The surface of the flagellar protein FlgN (from the PVC group) that this nanobody covers is helical. It combines exposed leucines and a tyrosine with several glutamines and charged side chains.

Target sequence: MNTAEFLSSLAVELGDYLEVCGRAYQLVQEENRYLNSSSPRDAYSKSEERKELLERVSGAMVRIKAHKALWAKIPAGERVKHMNISQLIKQNMDLIMKTVMLDRENEKLMLKHGMVPPDRLPSSAQNNPGAVAGMYQRNQPGG

Starting nanobody: QVQLQESGGGLVQPGGSLRLSCAASGTIVSEVVMGWYRQAPGKERELVASIGLSGTLYYAESVEGRFTISRDNVKNTLYLQMNSLKPEDTAMYYCRDFSHSSWGQGTQVTVSS

Predicted starting complex, target first:
């Protein structure tokens, strides 16, 4: 894979994750809205959507964090030529951070209401840069 | 219910400019990731530009330096200013709230002499 193909593939992948991570953030925001309302148990109405999203978001978060870690190891002079990739990574990471923080606050609210919290959205402890390392192994003599 | 209404497309000569607008209701453009996609005949949809939660701007390499994404929080409207338009920019353009999975009808941009 040449540099242009790598960058295009990376931009497509990170752009697709904006949709996955955006959906997760909206879901957690809606749960929070119910938990702060007069009908906090209505947060359970998202349980099936949450279950579906857990798998997709977990996969996306692993790969986004791996890209962030490996992209940061590219020399700054090279990274500045492709600032749009850095910007997409940041957009995804901001969504993830807000989602995880709010999901943890929702857990606290559920416990205060005597509710049973659902399975958690994955955390940063699941970082695995090896998941995308092959994409970054384009170093060739002369290249 | 989120509703996005795109407008501002049209026929323009190469080198010309257009400003696309996306009026939003049921969502607050400053509180979600917003963006513009385009789809040319026979091609897949391409993310053209987006604004992240912290205001970070993304542009596809093919439009960098020519297009500018912005939003007006008072009017709850997203914009795409398109300058130095080329025939390859010809496409249907769609406004996107990334927290919502549906697509609107879009607005057609056609760049030809």
């Amino acid at each position: 894979m040449n540099t242009a193909e790598f960058l295009s593939s990376l931009a497509v992948e990170l752009g697709d994750y904006l949709e996955v991570c955006g959906r997760a953030y909206q879901l957690v925001q809606e749960e929070n809205r119910y938990l702060n309302s007069s009908s906090p148990r209505d947060a359970y109405s998202k349980s099936e959507e949450r279950k579906e999203l857990l798998e997709r978001v977990s996969g996306a978060m692993v790969r986004i964090k791996a890209h962030k870690a490996l992209w940061a190891k590219i020399p700054a002079g090279e990274r500045v030529k492709h600032m749009n990739i850095s910007q997409l990574i940041k957009q995804n990471m901001d969504l993830i951070m807000k989602t995880v923080m709010l999901d943890r606050e929702n857990e606290k609210l559920m416990l205060k209401h005597g509710m049973v919290p659902p399975d958690r959205l994955p955390s940063s402890a699941q970082n695995n840069p090896g998941a995308v390392a092959g994409m970054y192994q384009r170093n060739q003599p002369g290249g | 219910q989120v509703q996005l209404q795109e407008s501002g497309g049209g026929l323009v000569q190469p080198g010309g400019s257009l400003r696309l607008s996306c009026a939003a209701s049921g969502t607050i453009v400053s509180e979600v990731v917003m963006g513009w996609y385009r789809q040319a005949p026979g091609k897949e949809r391409e993310l053209v530009a987006s604004i992240g939660l912290s205001g970070t701007l993304y542009y596809a390499e093919s439009v960098e330096g020519r297009f500018t994404i912005s939003r007006d929080n008072v009017k709850n409207t997203l914009y795409l200013q398109m300058n130095s338009l080329k025939p390859e920019d010809t496409a249907m353009y769609y406004c996107r709230d990334f927290s919502h999975s549906s697509w609107g009808q879009g607005t057609q941009v056609t760049v030809s002499s």

Structures and outcomes here are all computed, so every statement about binding is a prediction from a modeled interface, never a measurement. Residues are numbered sequentially along each chain, with no antibody numbering scheme.

At the start, the nanobody's CDR2 lies along the target's Asn84 to Lys98, while CDR3 meets the target's Leu18 to Gln26. Binder Val33 rests on target Leu95, and target Glu19 takes a hydrogen bond from binder Tyr37 and a salt bridge from binder Arg96. Each variant carries one new mutation in the nanobody and is compared with the running best, initially the starting design.

Leu53Arg, in CDR2, is predicted to weaken binding greatly. The leucine packs against the target's Tyr25, Leu95 and Lys98. With arginine the nanobody adopts a different pose, and the new side chain forms a salt bridge with target Asp119. A charged group probably suits the largely nonpolar original patch poorly, and the new ion pair does not make up for leaving it.

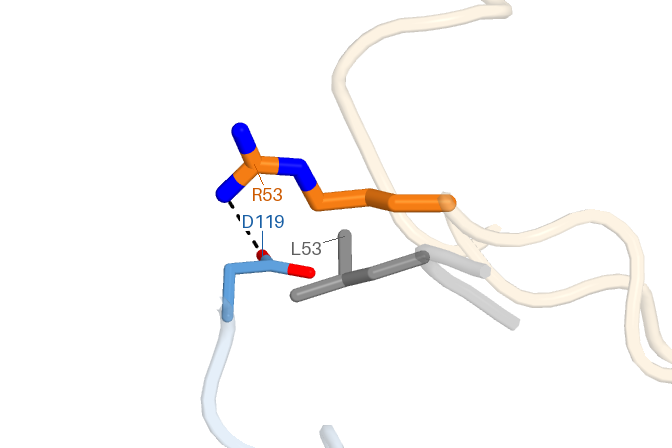
Leu53Arg near target Asp119, with the old binder laid onto the new pose; in close-ups the old side chain is gray, the new one orange and target residues blue. The close-ups each come from a single predicted structure, whose polar contacts are dashed; a bond that most other predictions lack is treated as absent in the text.

Tyr58Arg, also in CDR2, is computed to be highly unfavorable. The tyrosine lies against target Asn84 and Leu88, whereas the arginine variant has no reliable modeled pose. A flat ring may cover the leucine in a way that a flexible, charged chain cannot.

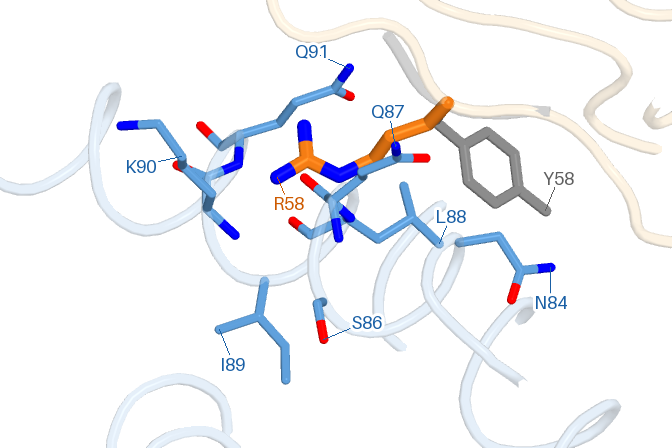
Tyr58Arg laid onto the earlier pose, near target Asn84, Gln87, Leu88 and Gln91.

For Ser54Lys, the prediction is much weaker binding. This CDR2 serine hydrogen-bonds to target Asp94, so lysine might seem a natural partner for the acid, yet the variant cannot be placed with confidence. The lysine may be too long for a spot that a short hydroxyl already bridges, and target Lys90 is nearby.

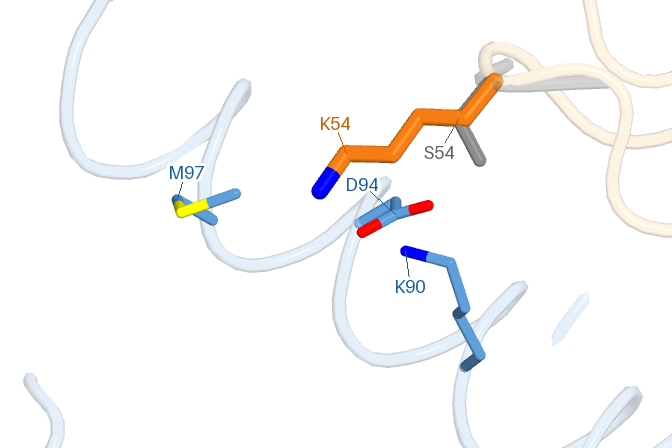
Ser54Lys laid onto the earlier pose, beside target Lys90, Asp94 and Met97.

Leu53Phe is predicted to weaken binding sharply. The ring keeps the contacts with target Leu95 and Lys98 but trades Tyr25 for Asp94. Elsewhere, binder Glu31 gains a backbone hydrogen bond with target Lys98, and binder Ser99 shifts its packing from target Gln26 to Tyr25. These rearrangements suggest that a rigid ring fits the patch badly despite being hydrophobic.

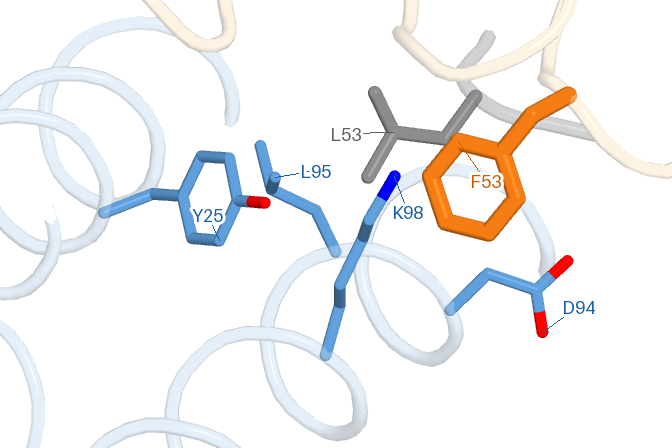
Leu53Phe among target Tyr25, Asp94, Leu95 and Lys98.

Ser99Gly, in CDR3, is predicted to strengthen binding. The serine makes a backbone hydrogen bond with target Arg23 and packs against Gln26, while glycine only grazes the target's Glu19, Gly22, Arg23 and Gln26. Those contacts alone do not explain the gain. Perhaps removing the side chain lets the loop settle more comfortably against the helix. This variant becomes the running best, and Gly99 is carried forward.

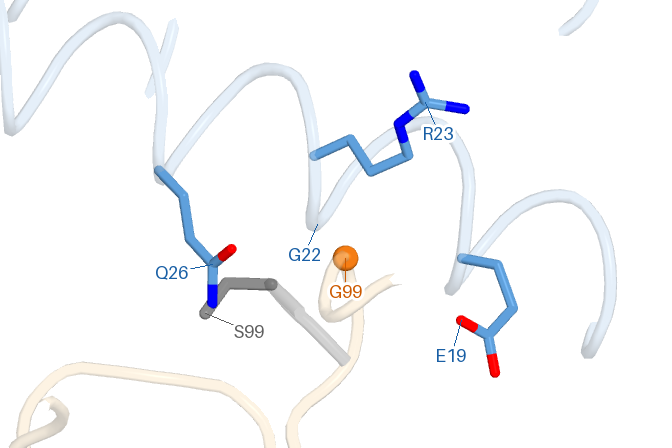
Ser99Gly facing target Glu19, Gly22, Arg23 and Gln26.

In CDR1, Glu31Phe is computed to be strongly unfavorable. Both the glutamate and the phenylalanine merely brush target Tyr25 and Gln29, so the contacts offer no clear cause. The ring finds no substantial new packing at this edge of the interface.

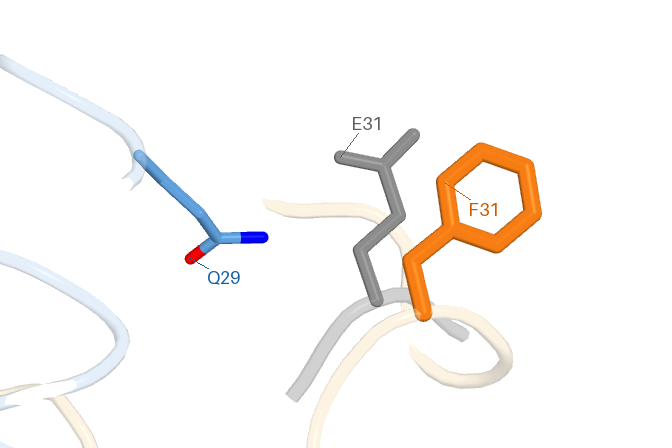
Glu31Phe beside target Gln29.

Gly99Tyr is predicted to weaken binding severely. Glycine sits lightly against the target helix around Gly22, and with tyrosine in its place no dependable pose emerges. A large side chain plausibly obstructs the loop's close approach.

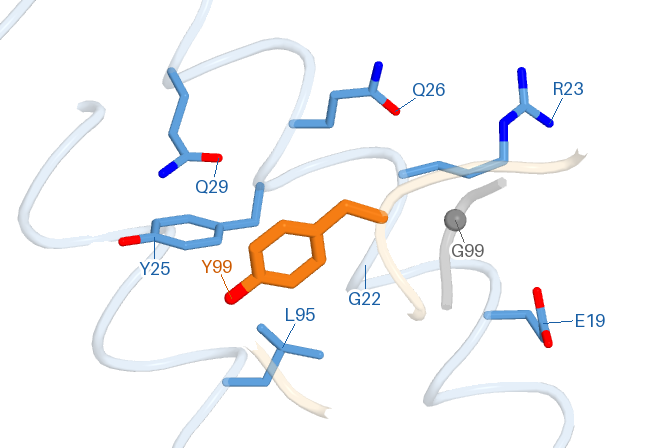
Gly99Tyr with target Glu19, Gly22, Arg23, Tyr25 and Gln26.

Much weaker binding is predicted for Ser50Lys. This CDR2 serine makes two hydrogen bonds with target Gln91, one involving backbone. The lysine variant yields no trustworthy pose, probably because a long, charged chain cannot occupy the serine's small space near target Leu18 and Leu88.

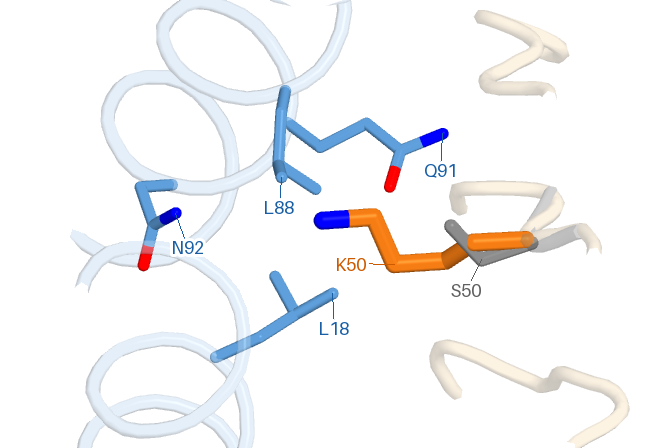
Ser50Lys laid onto the earlier pose, near target Leu18, Leu88, Gln91 and Asn92.

Leu53Gly is computed to be very unfavorable. The packing on target Tyr25, Leu95 and Lys98 disappears, and glycine keeps no lasting contact of its own. Binder Glu31 picks up a backbone hydrogen bond with target Lys98, but this does not compensate. Unlike position 99, this site seems to need filling.

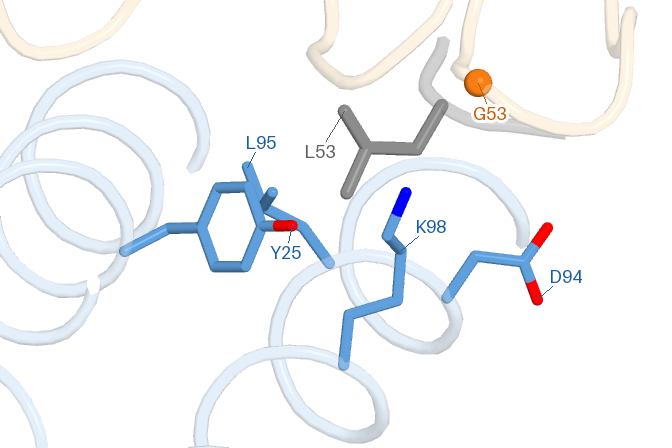
Leu53Gly opposite target Tyr25, Asp94, Leu95 and Lys98.

Phe98Trp, in CDR3, is predicted to weaken binding by a wide margin. Both rings pack on target Leu18 and Glu19, but tryptophan lacks the backbone hydrogen bond to target Gln26 that phenylalanine makes in the running best. Binder His100 gains packing on that glutamine, while two other hydrogen bonds vanish: binder Tyr37 to target Glu19, and binder Tyr59 to target Asn84. The larger ring may nudge the whole nanobody out of position, which would explain losses so far apart.

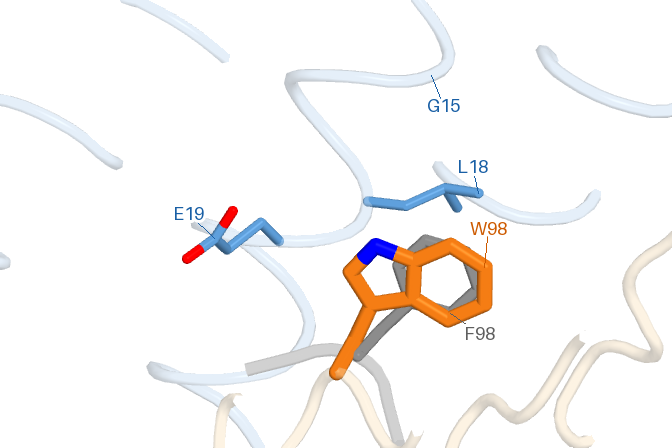
Phe98Trp against target Gly15, Leu18 and Glu19.

With Glu31Leu, binding is predicted to weaken greatly. Leucine, like the glutamate, has only glancing contact with target Tyr25 and Gln29, so again the contacts leave the result unexplained. Since two hydrophobic replacements of different shape fare alike, the glutamate's charge or polarity may matter, perhaps to the loop's conformation.

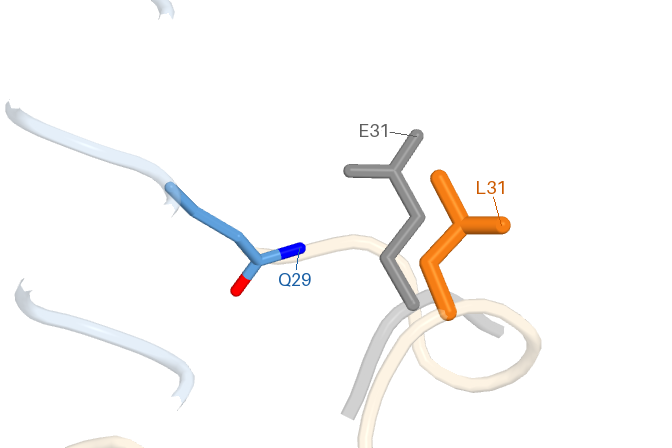
Glu31Leu beside target Gln29.

Gly99Gln is computed to be markedly unfavorable. Where glycine makes only light contact, glutamine packs on target Gly22 and hydrogen-bonds to Gln29, and binder His100 gains packing on target Gln26. Added contacts do not guarantee a better fit: making room for the side chain probably displaces the loop from a more favorable position.

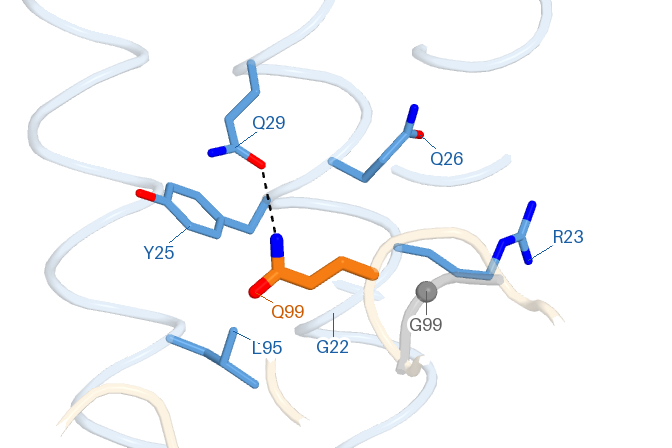
Gly99Gln with the old binder laid onto the new pose, near target Gly22, Gln26 and Gln29.

Tyr59Asn, in CDR2, is predicted to leave binding essentially unchanged. Either residue makes a backbone hydrogen bond with target Asn84, which suggests that the side chain matters little here, in contrast to the neighboring binder Tyr58. The running best keeps its tyrosine.

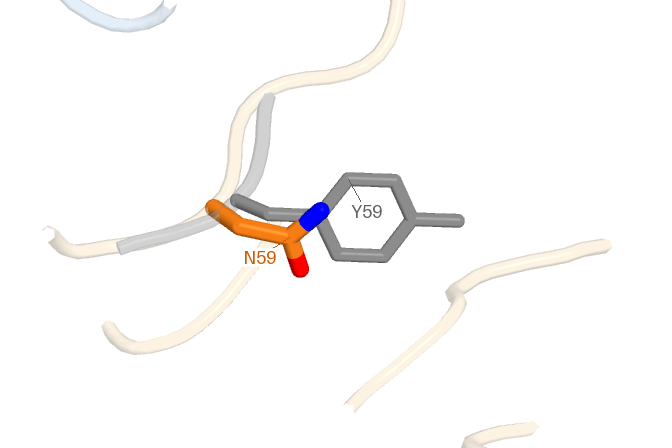
Tyr59Asn, with no target residue close enough to be drawn.

Ser50Asp is predicted to weaken binding drastically. In place of the serine's two hydrogen bonds with target Gln91, the model offers no convincing pose at all. Both charge signs now give the same result, so this position appears to favor a small, neutral side chain.

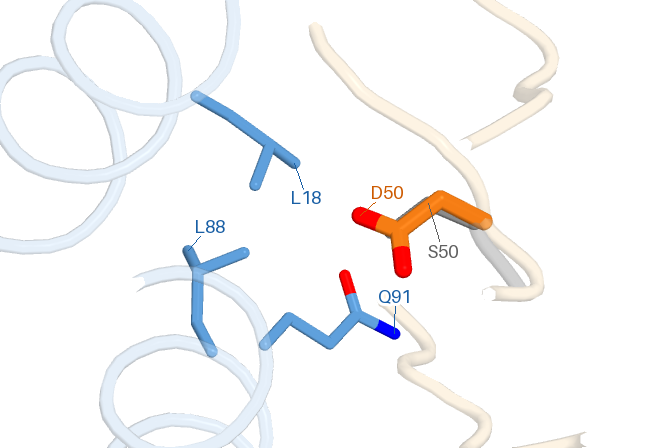
Ser50Asp laid onto the earlier pose, near target Leu18, Leu88 and Gln91.

Leu53Met is computed to be about neutral. Methionine packs on the same target residues as leucine: Tyr25, Leu95 and Lys98. Taken with arginine, phenylalanine and glycine, this points to a patch that prefers a nonpolar, nonaromatic side chain of medium size. Leucine stays in the running best.

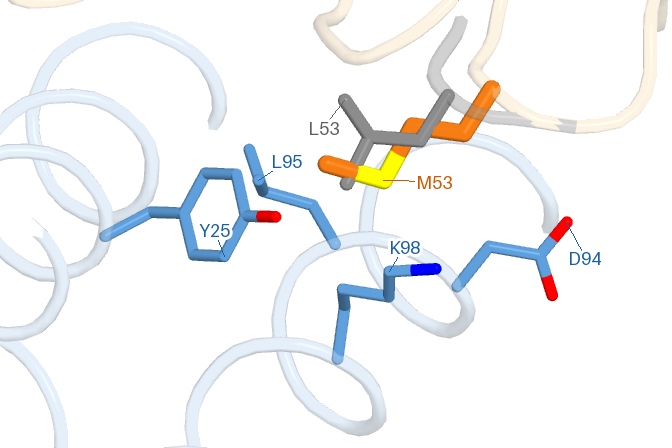
Leu53Met among target Tyr25, Asp94, Leu95 and Lys98.

Asp97Ser, in CDR3, is predicted to strengthen binding. The aspartate hydrogen-bonds to target Gln26, whereas serine scarcely reaches it, so the direct contact does not account for the gain. One possibility is that a smaller, neutral residue costs less to shield from water and lets the loop relax. Consistent with such a shift, binder Gly99 now makes a backbone hydrogen bond with target Glu19. This variant becomes the running best, carrying both Ser97 and Gly99.

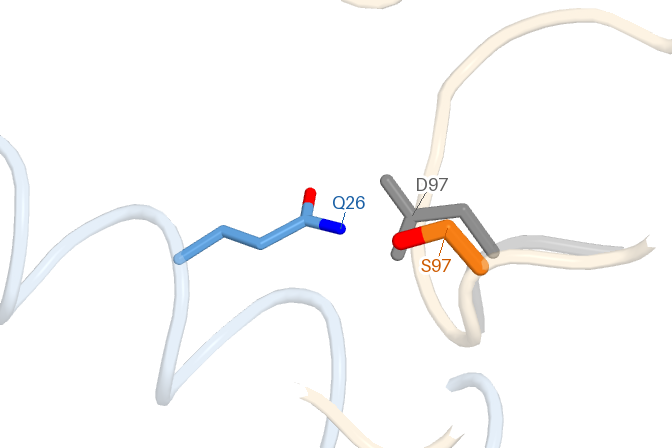
Asp97Ser beside target Gln26.

Gly99Tyr, now made alongside Ser97, is computed to be highly unfavorable. The tyrosine packs on target Gln26, but the glycine's backbone hydrogen bond with target Glu19 is lost. Binder Phe98 also exchanges its backbone hydrogen bond with target Gln26 for one between its main chain and that of target Arg23. The loop seems to shift to accommodate the ring, in keeping with the earlier signs of little room here.

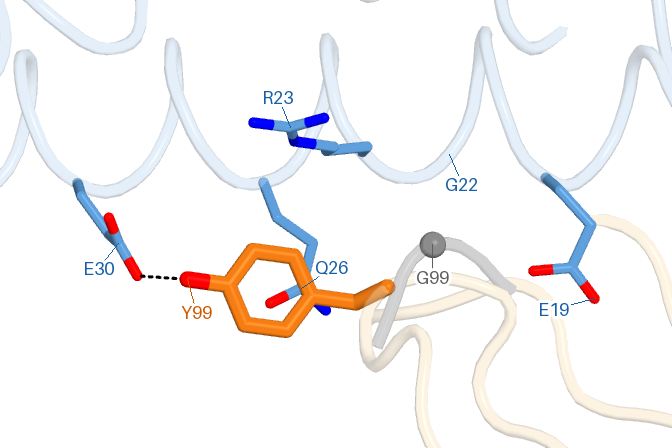
Gly99Tyr in the Ser97 background, with target Glu19, Gly22, Arg23, Gln26 and Glu30.

The best design overall is Asp97Ser + Ser99Gly. It is predicted to bind much more strongly than the starting nanobody, and its interface is modeled with confidence.

Final nanobody: QVQLQESGGGLVQPGGSLRLSCAASGTIVSEVVMGWYRQAPGKERELVASIGLSGTLYYAESVEGRFTISRDNVKNTLYLQMNSLKPEDTAMYYCRSFGHSSWGQGTQVTVSS

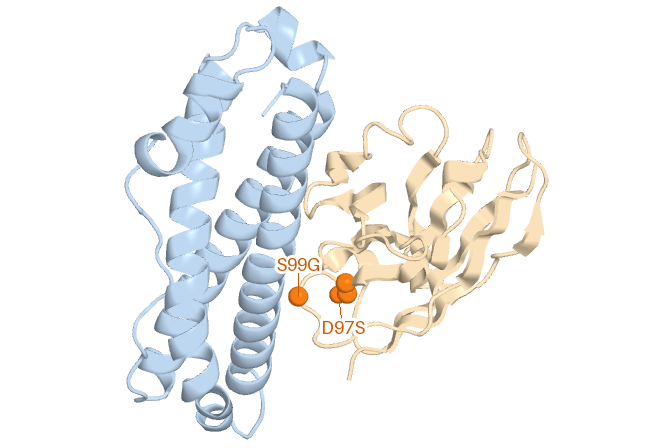
The final complex, with the target pale blue, the binder pale orange and the side chains that differ from the start as orange spheres.

Against this target, the predictions favor well-fitted packing surrounded by short polar contacts. The binder needs leucine or methionine at 53 for the target's Tyr25, Leu95 and Lys98, phenylalanine at 98 for Leu18 and Glu19, and tyrosine at 58 for Asn84 and Leu88. Small serines at binder positions 50 and 54 suit target Gln91 and Asp94. In CDR3, serine at 97 and glycine at 99 are favored, with backbone hydrogen bonds tying the loop to target Glu19 and Gln26. Binder Glu31, which ends up with a backbone hydrogen bond to target Gln29, is best retained, while position 59 tolerates asparagine. Binder Val33, Tyr37, Thr56 and Arg96 also hold the modeled interface together, although no variant tests them.

The predictions argue against charged side chains at binder positions 50, 53, 54 and 58, against enlarging 98 or 99, against either a ring or an empty space at 53, and against hydrophobic replacements at 31. Above all, they favor a compact CDR3 over one that reaches for extra contacts.